# Reshaping a helical minibinder against a SpoVT-AbrB domain protein

The starting design is a 91-residue minibinder whose four helices lie against a long helical stretch and neighbouring strands of its target, a SpoVT-AbrB domain-containing protein from Chloroflexota. None of these binders was made or tested, so every structure and binding effect is a prediction.

Target sequence: MPFKIAESIPKFYGSVTVGERGQIAIPAEARRELDISPSDKLLAFGNIDAKALMFVKVEFMAEFLSAVQALIPHFEQALKTDVSESEKPAVEK

Starting design: SEERKKILSVYHFWKNFGGPPPVKYVLEEVKKLFKGKDKEAQEKFIKSLEKELEKSLPKLAKKIEEKAKKKGISPFDLIQEIFEEILEKLQ

Binder helix 1 runs from target His74 past Leu71 and Phe64 to the strand residues Phe45 and Met54. Helix 2 covers target Leu43, Met61 and Leu65, helix 3 follows the target helix from Leu65 to Val83, and helix 4 settles around target Phe75. The interface is largely hydrophobic, with salt bridges to target Lys41 and Glu76. Each candidate is built from, and compared with, the best design so far: the incumbent.

## p.Val26Ile

Does p.Val26Ile reduce binding? No, predicted binding holds, and the starting design stays. Isoleucine adds a methyl group in helix 2, keeping valine's contacts with target Leu43, Met61 and Leu65 but losing Phe45. Either branched hydrophobe seems adequate.

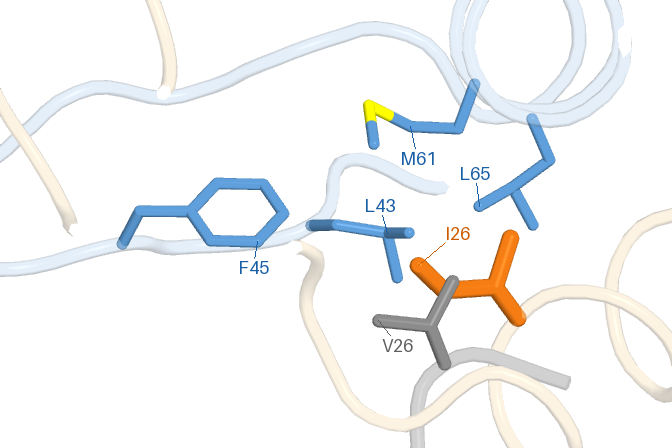
Binder p.Val26Ile, with the old side chain gray, the new one orange, and target Leu43, Phe45, Met61 and Leu65 blue. These views use one predicted model apiece and draw its polar contacts as dashes; the text follows the consensus of the predictions, so the two can differ.

## p.Phe17Leu/p.Ser56Ala/p.Ile82Leu/p.Ile86Thr

What do these substitutions do to binding? They enhance it in the model, and all four enter the incumbent.

In helix 1, Leu17 keeps target Phe45 and Met54 but gives up the ring's reach to Gly46 and Asn47. Binder Ala56 still meets target Ile72, and binder Leu82 still covers target Phe75, Ala78 and Leu79. The smaller Thr86 retains target His74 while releasing Leu71 and Phe75. These mostly reduced contacts do not explain the gain, and no single substitution can take the credit.

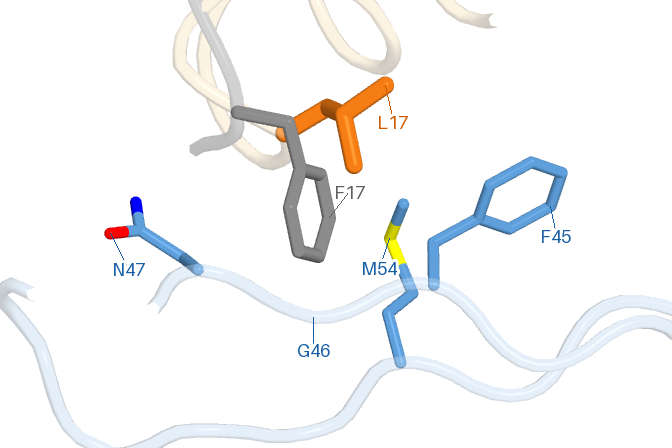
Binder p.Phe17Leu beside target Phe45, Gly46, Asn47 and Met54.

## p.Ile64Ala/p.Lys67Gln

Does this candidate retain, exceed or fall short of the incumbent's binding? It is predicted to fall short and is dropped. In helix 3, Lys67 hydrogen-bonds to the backbone of target Leu79 and lies against Asp82; glutamine keeps only the packing with Leu79. Binder position 64 trades a light touch on target Phe75 and Leu79 for Lys88, and the binder shifts. Together, the shorter side chains may loosen this end of the helix.

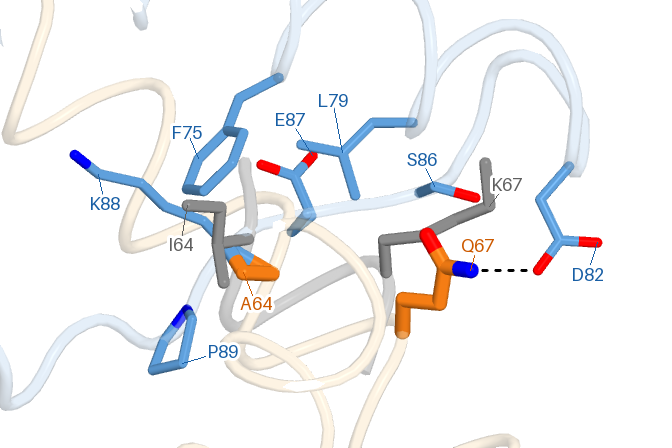
Binder p.Ile64Ala/p.Lys67Gln with target Phe75, Leu79, Asp82 and Lys88.

## p.Arg4Gly/p.Glu29Gln

Is this pair beneficial, detrimental or neutral? Neutral, by prediction, so the incumbent stands. Binder position 4 has no lasting target contact either way. Uncharged Gln29 loses glutamate's salt bridge to target Lys41 but still rests against Leu43. The bridge may be dispensable, though a new hydrogen bond from binder His12 to the backbone of target Ala6 could compensate.

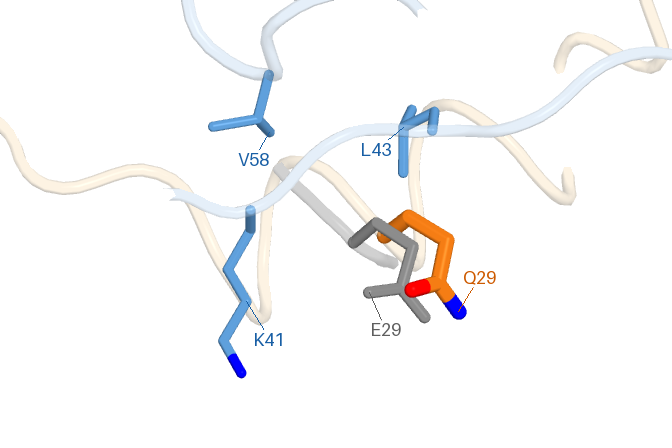
Binder p.Glu29Gln with target Lys41, Leu43 and Val58.

## p.Val10Ala/p.Phe13Ser/p.Lys71Arg/p.Glu85Lys

How does this set change binding? It erodes predicted binding and is discarded. Binder Phe13 sits among target Phe45, Met54, Val56, Phe60, Met61 and Phe64, whereas small, polar serine reaches only Phe64. Shrinking binder Val10 loses target Phe64 and Val68, leaving a faint touch on Ala67. Binder position 71 loses only marginal contacts, and Lys85 keeps target Ala78. Hollowing out helix 1's hydrophobic face is the likeliest cost.

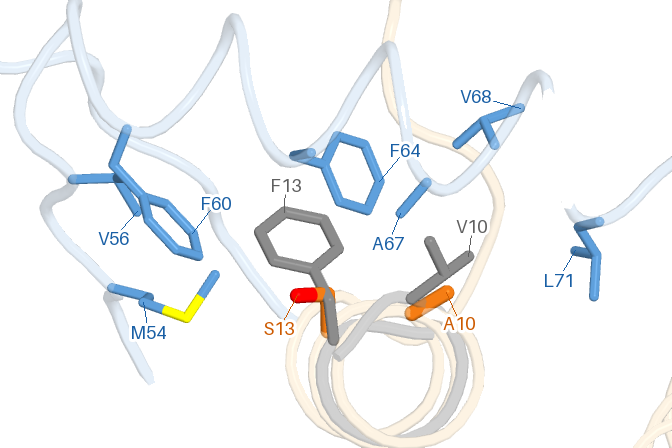
Binder p.Val10Ala/p.Phe13Ser with target Met54, Val56, Phe60, Phe64, Ala67 and Val68.

## p.Gly18Ile/p.Glu84Pro

Does this pair reduce binding? Yes, predicted binding drops sharply, and neither substitution is kept. In the incumbent, loop residue Gly18 grazes target Asn47, and Glu84 in helix 4 meets target Ile5. The candidate cannot be placed reliably, so its contacts are unknown. Backbone strain is plausible, since isoleucine restricts turns that glycine allows and proline disrupts helices.

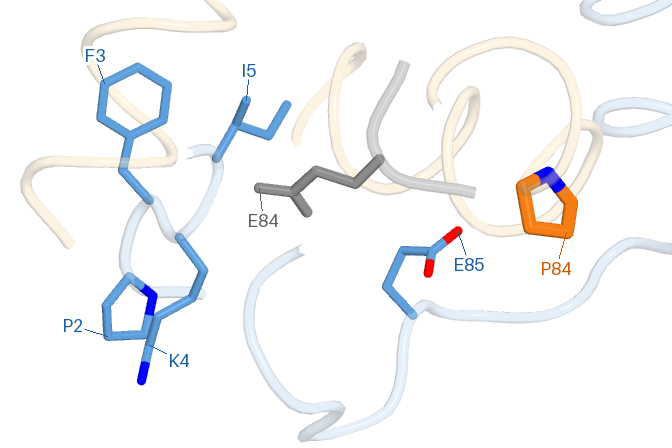
Binder p.Glu84Pro laid onto the incumbent's pose, near target Phe3, Lys4 and Ile5.

## p.Val30Leu

What does p.Val30Leu do to binding? It leaves computed binding about unchanged and is not adopted. Valine in helix 2 contacts target Met61 and Ala62, while leucine keeps just Met61. The longer side chain apparently finds nothing extra to fill.

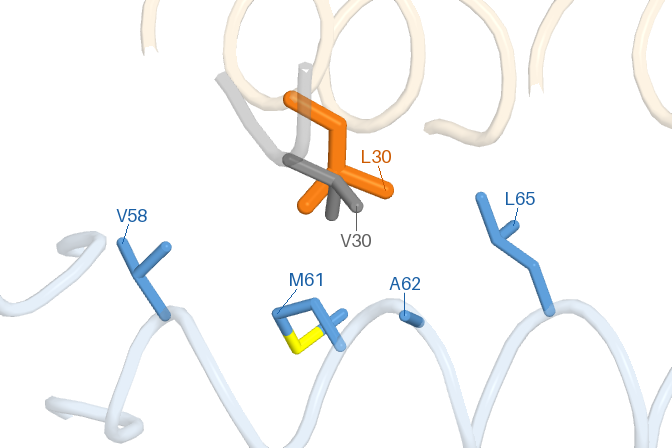
Binder p.Val30Leu with target Val58, Met61, Ala62 and Leu65.

## p.Leu17Phe/p.Val26Ile/p.Gln80Asn/p.Leu82Ile

Does this candidate match, beat or trail the incumbent? It trails in predicted binding and is set aside. Binder Phe17 regains target Gly46 and Asn47, while binder Ile26 loses target Leu43 and Phe45. Asn80 gives up a slight contact with target Ile5, and binder Ile82 keeps leucine's partners. The binder also moves, and its Phe13 loses target Val56 and Met61, which may outweigh the added contacts.

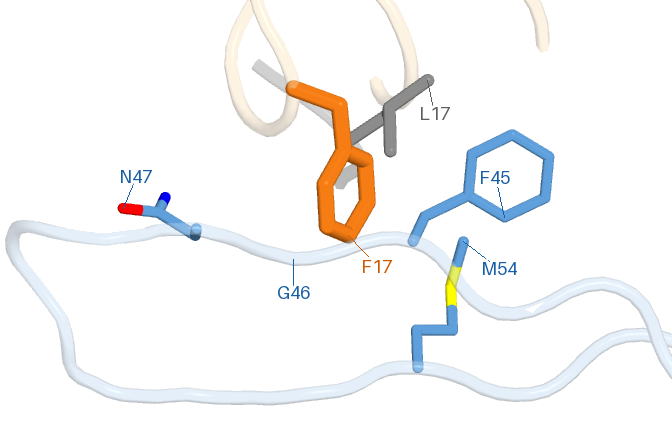
Binder p.Leu17Phe with target Phe45, Gly46, Asn47 and Met54.

## p.Lys5Glu

Is p.Lys5Glu helpful, harmful or neutral? It is modelled as neutral, leaving the incumbent in place. Neither side chain at this helix 1 position engages the target consistently, which probably explains why reversing the charge matters so little.

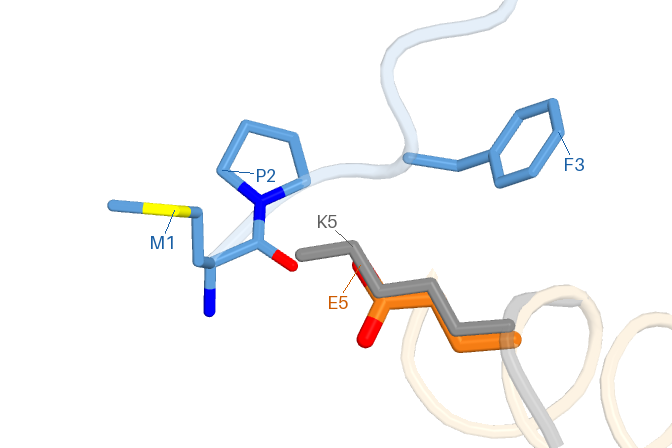
Binder p.Lys5Glu with target Met1, Pro2 and Phe3.

## p.Lys32Arg/p.Leu33Val/p.Leu60His/p.Glu85Lys

How does binding respond to this set? It weakens in the prediction, and the set is dropped.

Some changes look attractive: Arg32 escapes lysine's closeness to the like-charged target Lys41, Lys85 gains a salt bridge to target Asp82, and His60 hydrogen-bonds to target Glu76. But His60 also loses leucine's contact with target Phe75, while Val33 trades target Glu59 for Lys41. The new polar pairings may not repay the lost hydrophobic packing.

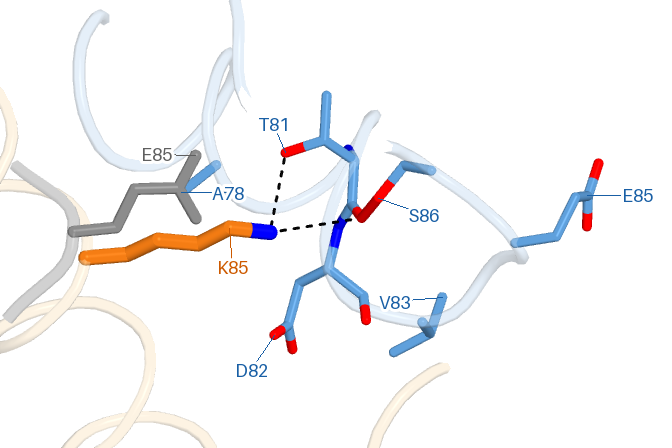
Binder p.Glu85Lys with target Ala78, Thr81 and Asp82.

## p.Leu27Phe/p.Phe45His

Does this pair reduce binding? No, it increases predicted binding, and both substitutions join the incumbent. Phe27 meets target Leu65 as leucine does, and binder position 45 in helix 3 goes from no stable contact to brushing target Ser66. Nearby, binder Val30 gains target Leu65 and binder Phe34 gains target Ala62. Helix 2 may be seated better, though either substitution could be responsible.

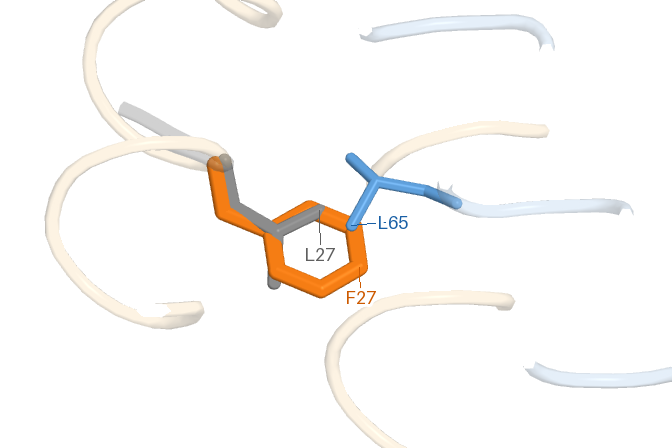
Binder p.Leu27Phe beside target Leu65.

## p.Lys32Gln

What does p.Lys32Gln do to binding? Predicted binding stays about level, so lysine remains. Glutamine removes a positive charge from helix 2 near target Lys41 and only skims that residue. Any repulsion is probably weak, as flexible lysines can move apart and be screened by water.

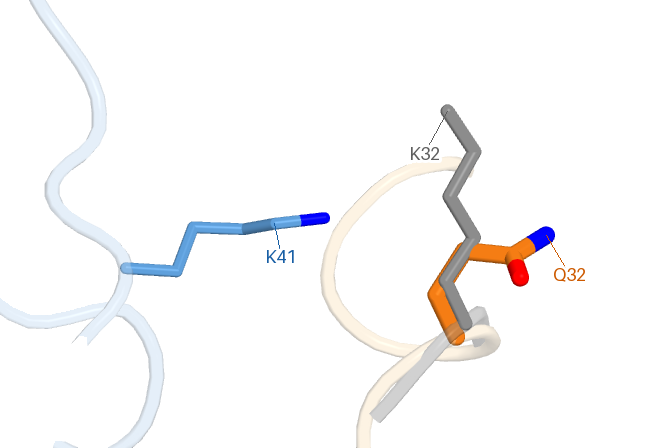
Binder p.Lys32Gln beside target Lys41.

## p.Glu3Phe/p.Phe27Leu/p.Leu82Met/p.Leu87Tyr

Does this candidate retain, exceed or fall short of the incumbent's binding? It falls short in the model and is discarded. Binder Phe3 adds contacts with target Ala70 and Leu71 but cannot make glutamate's hydrogen bond to His74. In helix 4, Met82 loses target Ala78 and Tyr87 loses target Phe3. Binder Leu27 still reaches target Leu65, but binder Val26 and Val30 no longer do. The cost may be spread across these sites.

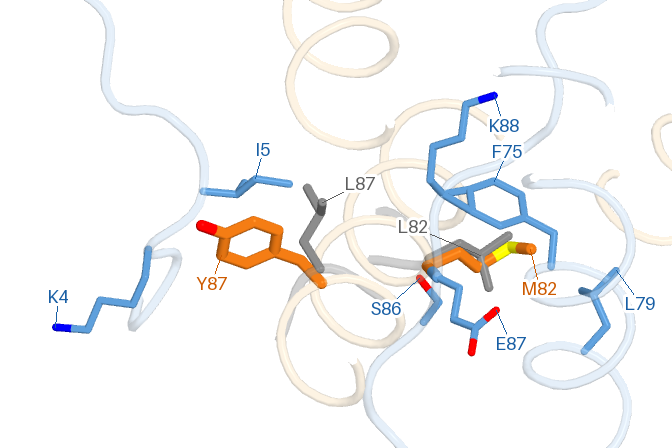
Binder p.Leu82Met/p.Leu87Tyr with target Ile5, Phe75 and Leu79.

## p.Leu57Trp/p.Glu88Val

Is this pair beneficial, detrimental or neutral? Detrimental to predicted binding, so neither is kept. Leu57 in helix 3 fits against target Val68 and Ile72, whereas tryptophan reaches only Ile72. Binder Val10 also loses target Val68, suggesting the large ring fits poorly. Val88 drops glutamate's contact with target Phe3 and may share the blame.

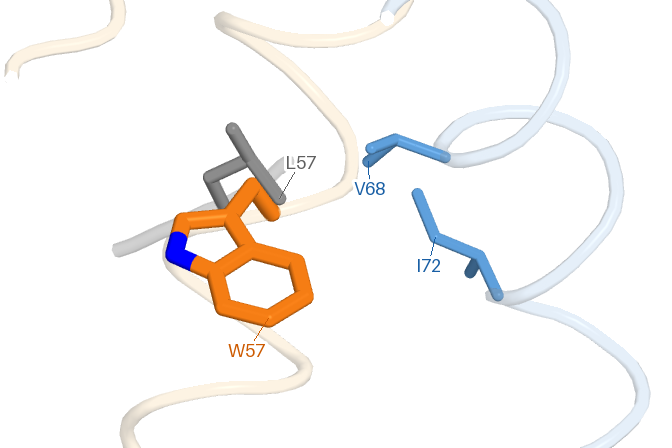
Binder p.Leu57Trp with target Val68 and Ile72.

## p.Glu3Ala/p.Arg4Gln/p.Phe13Val/p.Glu29Leu

How do these substitutions change binding? They erode computed binding severely, and the incumbent stands. Binder Val13 touches target Phe60 and Phe64 but loses the ring's reach to Phe45, Met54 and Met61. Ala3 forfeits the hydrogen bond to target His74, Leu29 the salt bridge to target Lys41, and Gln4 a glancing contact with target Phe3. Since an earlier candidate tolerates changes at binder positions 4 and 29, positions 13 and 3 are the stronger suspects.

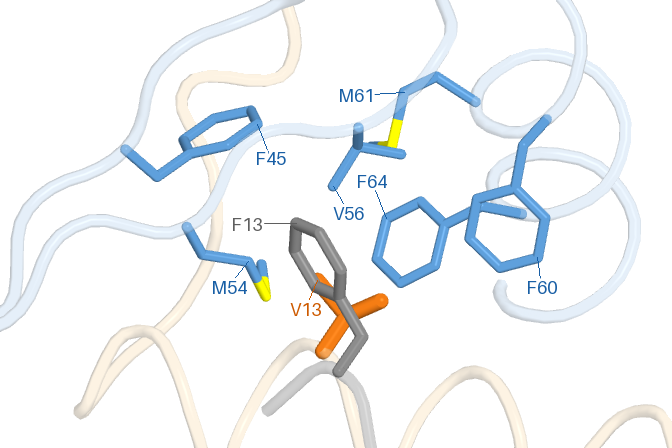
Binder p.Phe13Val with target Phe45, Met54, Val56, Phe60, Met61 and Phe64.

## p.His12Arg/p.Phe34Tyr/p.Leu82Ile/p.Leu90Ala

Does this set reduce binding? Yes, the model says it does, and the set is dropped. Arg12, like histidine, merely skims the loop around target Ala6. Tyr34 loosens the contact with target Ala62, Ile82 loses target Leu79, and Ala90 no longer reaches target His74. The binder shifts, and its Lys63 loses the salt bridge to target Glu76. Several small losses probably add up.

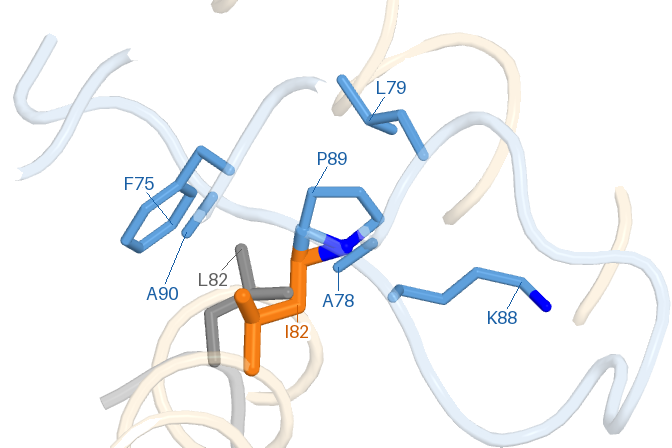
Binder p.Leu82Ile with target Phe75, Ala78 and Leu79.

## p.Val23Phe

What does p.Val23Phe do to binding? It enhances predicted binding and enters the incumbent.

Valine, early in helix 2, hardly reaches target Leu65. Phenylalanine lies against target Phe64, Leu65 and Val68, while binder Phe13 gains target Phe60 and binder Pro21 gains target Phe45. This substitution comes alone, so it earns the credit. Its ring probably buries hydrophobic surface that valine is too short to cover.

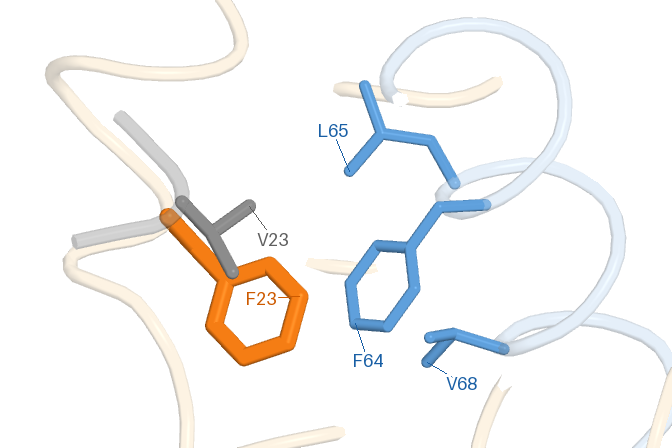
Binder p.Val23Phe with target Phe64, Leu65 and Val68.

## p.Phe23Tyr/p.Leu49Phe/p.Leu53Glu/p.Glu88Lys

Does this candidate match, beat or trail the incumbent? It trails far behind in predicted binding and is discarded. Binder Tyr23 keeps only target Phe64, and Glu53 loses leucine's hold on target Val68 and Gln69. Phe49 adds target Val68, Lys88 retains target Phe3, and the binder changes position. Bringing a hydroxyl and a charge to a hydrophobic patch is the likely problem, since both are costly to remove from water.

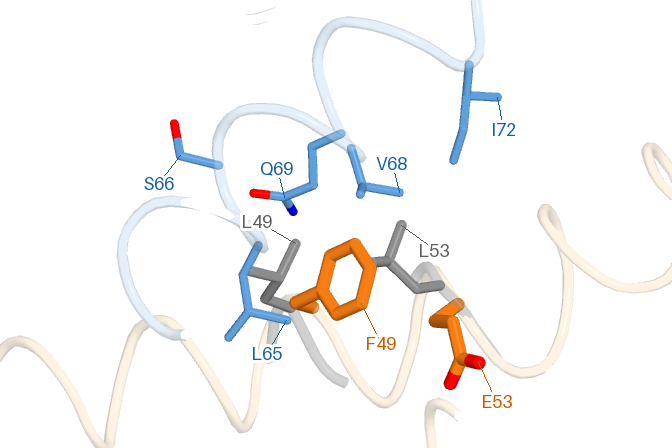
Binder p.Leu49Phe/p.Leu53Glu with target Leu65, Val68, Gln69 and Ile72.

## p.Glu84Gln

Is p.Glu84Gln helpful, harmful or neutral? Neutral in the prediction, so glutamate stays. Glutamine keeps target Ile5 and loses Phe3. The charge seems unnecessary here, and glutamine, unlike the earlier proline, is comfortable in a helix.

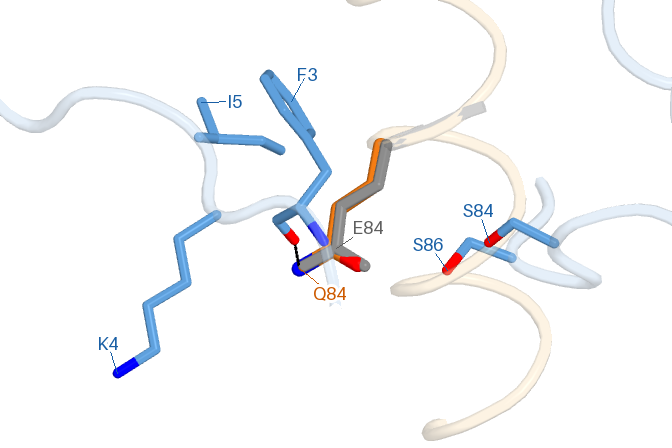
Binder p.Glu84Gln with target Phe3, Lys4 and Ile5.

## The resulting design

The best design overall is the p.Val23Phe candidate, predicted to bind far better than the start. In full, it carries p.Phe17Leu/p.Val23Phe/p.Leu27Phe/p.Phe45His/p.Ser56Ala/p.Ile82Leu/p.Ile86Thr.

Final sequence: SEERKKILSVYHFWKNLGGPPPFKYVFEEVKKLFKGKDKEAQEKHIKSLEKELEKALPKLAKKIEEKAKKKGISPFDLIQELFEETLEKLQ

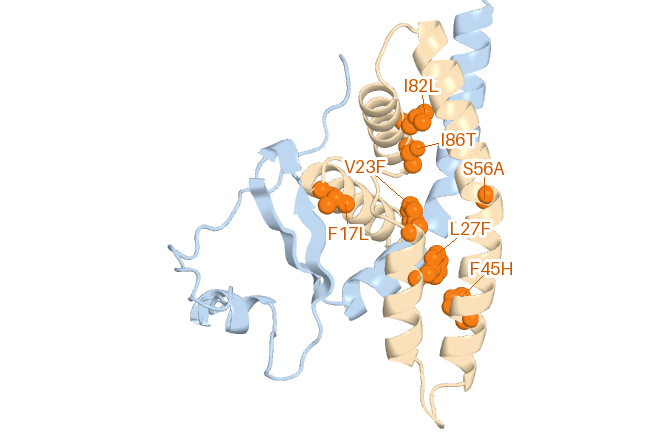
The whole final complex, with the target pale blue, the binder pale orange, and side chains that differ from the start as orange spheres.

## What this target wants from a binder

The predictions favor close hydrophobic coverage of target Phe64, Leu65 and Val68 and the adjoining Phe45, Met54 and Met61. Phenylalanine at binder position 23 has the clearest support. Binder Phe13 also appears central, since both candidates that shrink it do worse, although each carries other substitutions. Binder Val10, Leu17 and Phe27 complete this surface, with some freedom among aliphatic side chains at positions 26 and 30.

Farther along, the favored designs use leucines at binder positions 53, 57, 60 and 82 to cover target Val68, Ile72, Phe75 and Leu79. They also keep polar partners at the rim: binder Glu3 for target His74, Glu52 for target Gln69, and Lys63 for target Glu76. None of these is tested alone.

The predictions argue against shrinking the hydrophobic anchors, putting polar groups at binder positions 23, 53 or 60, crowding position 57, or constraining the backbone at 18 and 84, though all these warnings come from combined substitutions. Adjusting charge at binder positions 5, 32 or 84 changes little. The most promising move is to find a side chain that stops short of hydrophobic target surface and give it the nonpolar reach to cover it.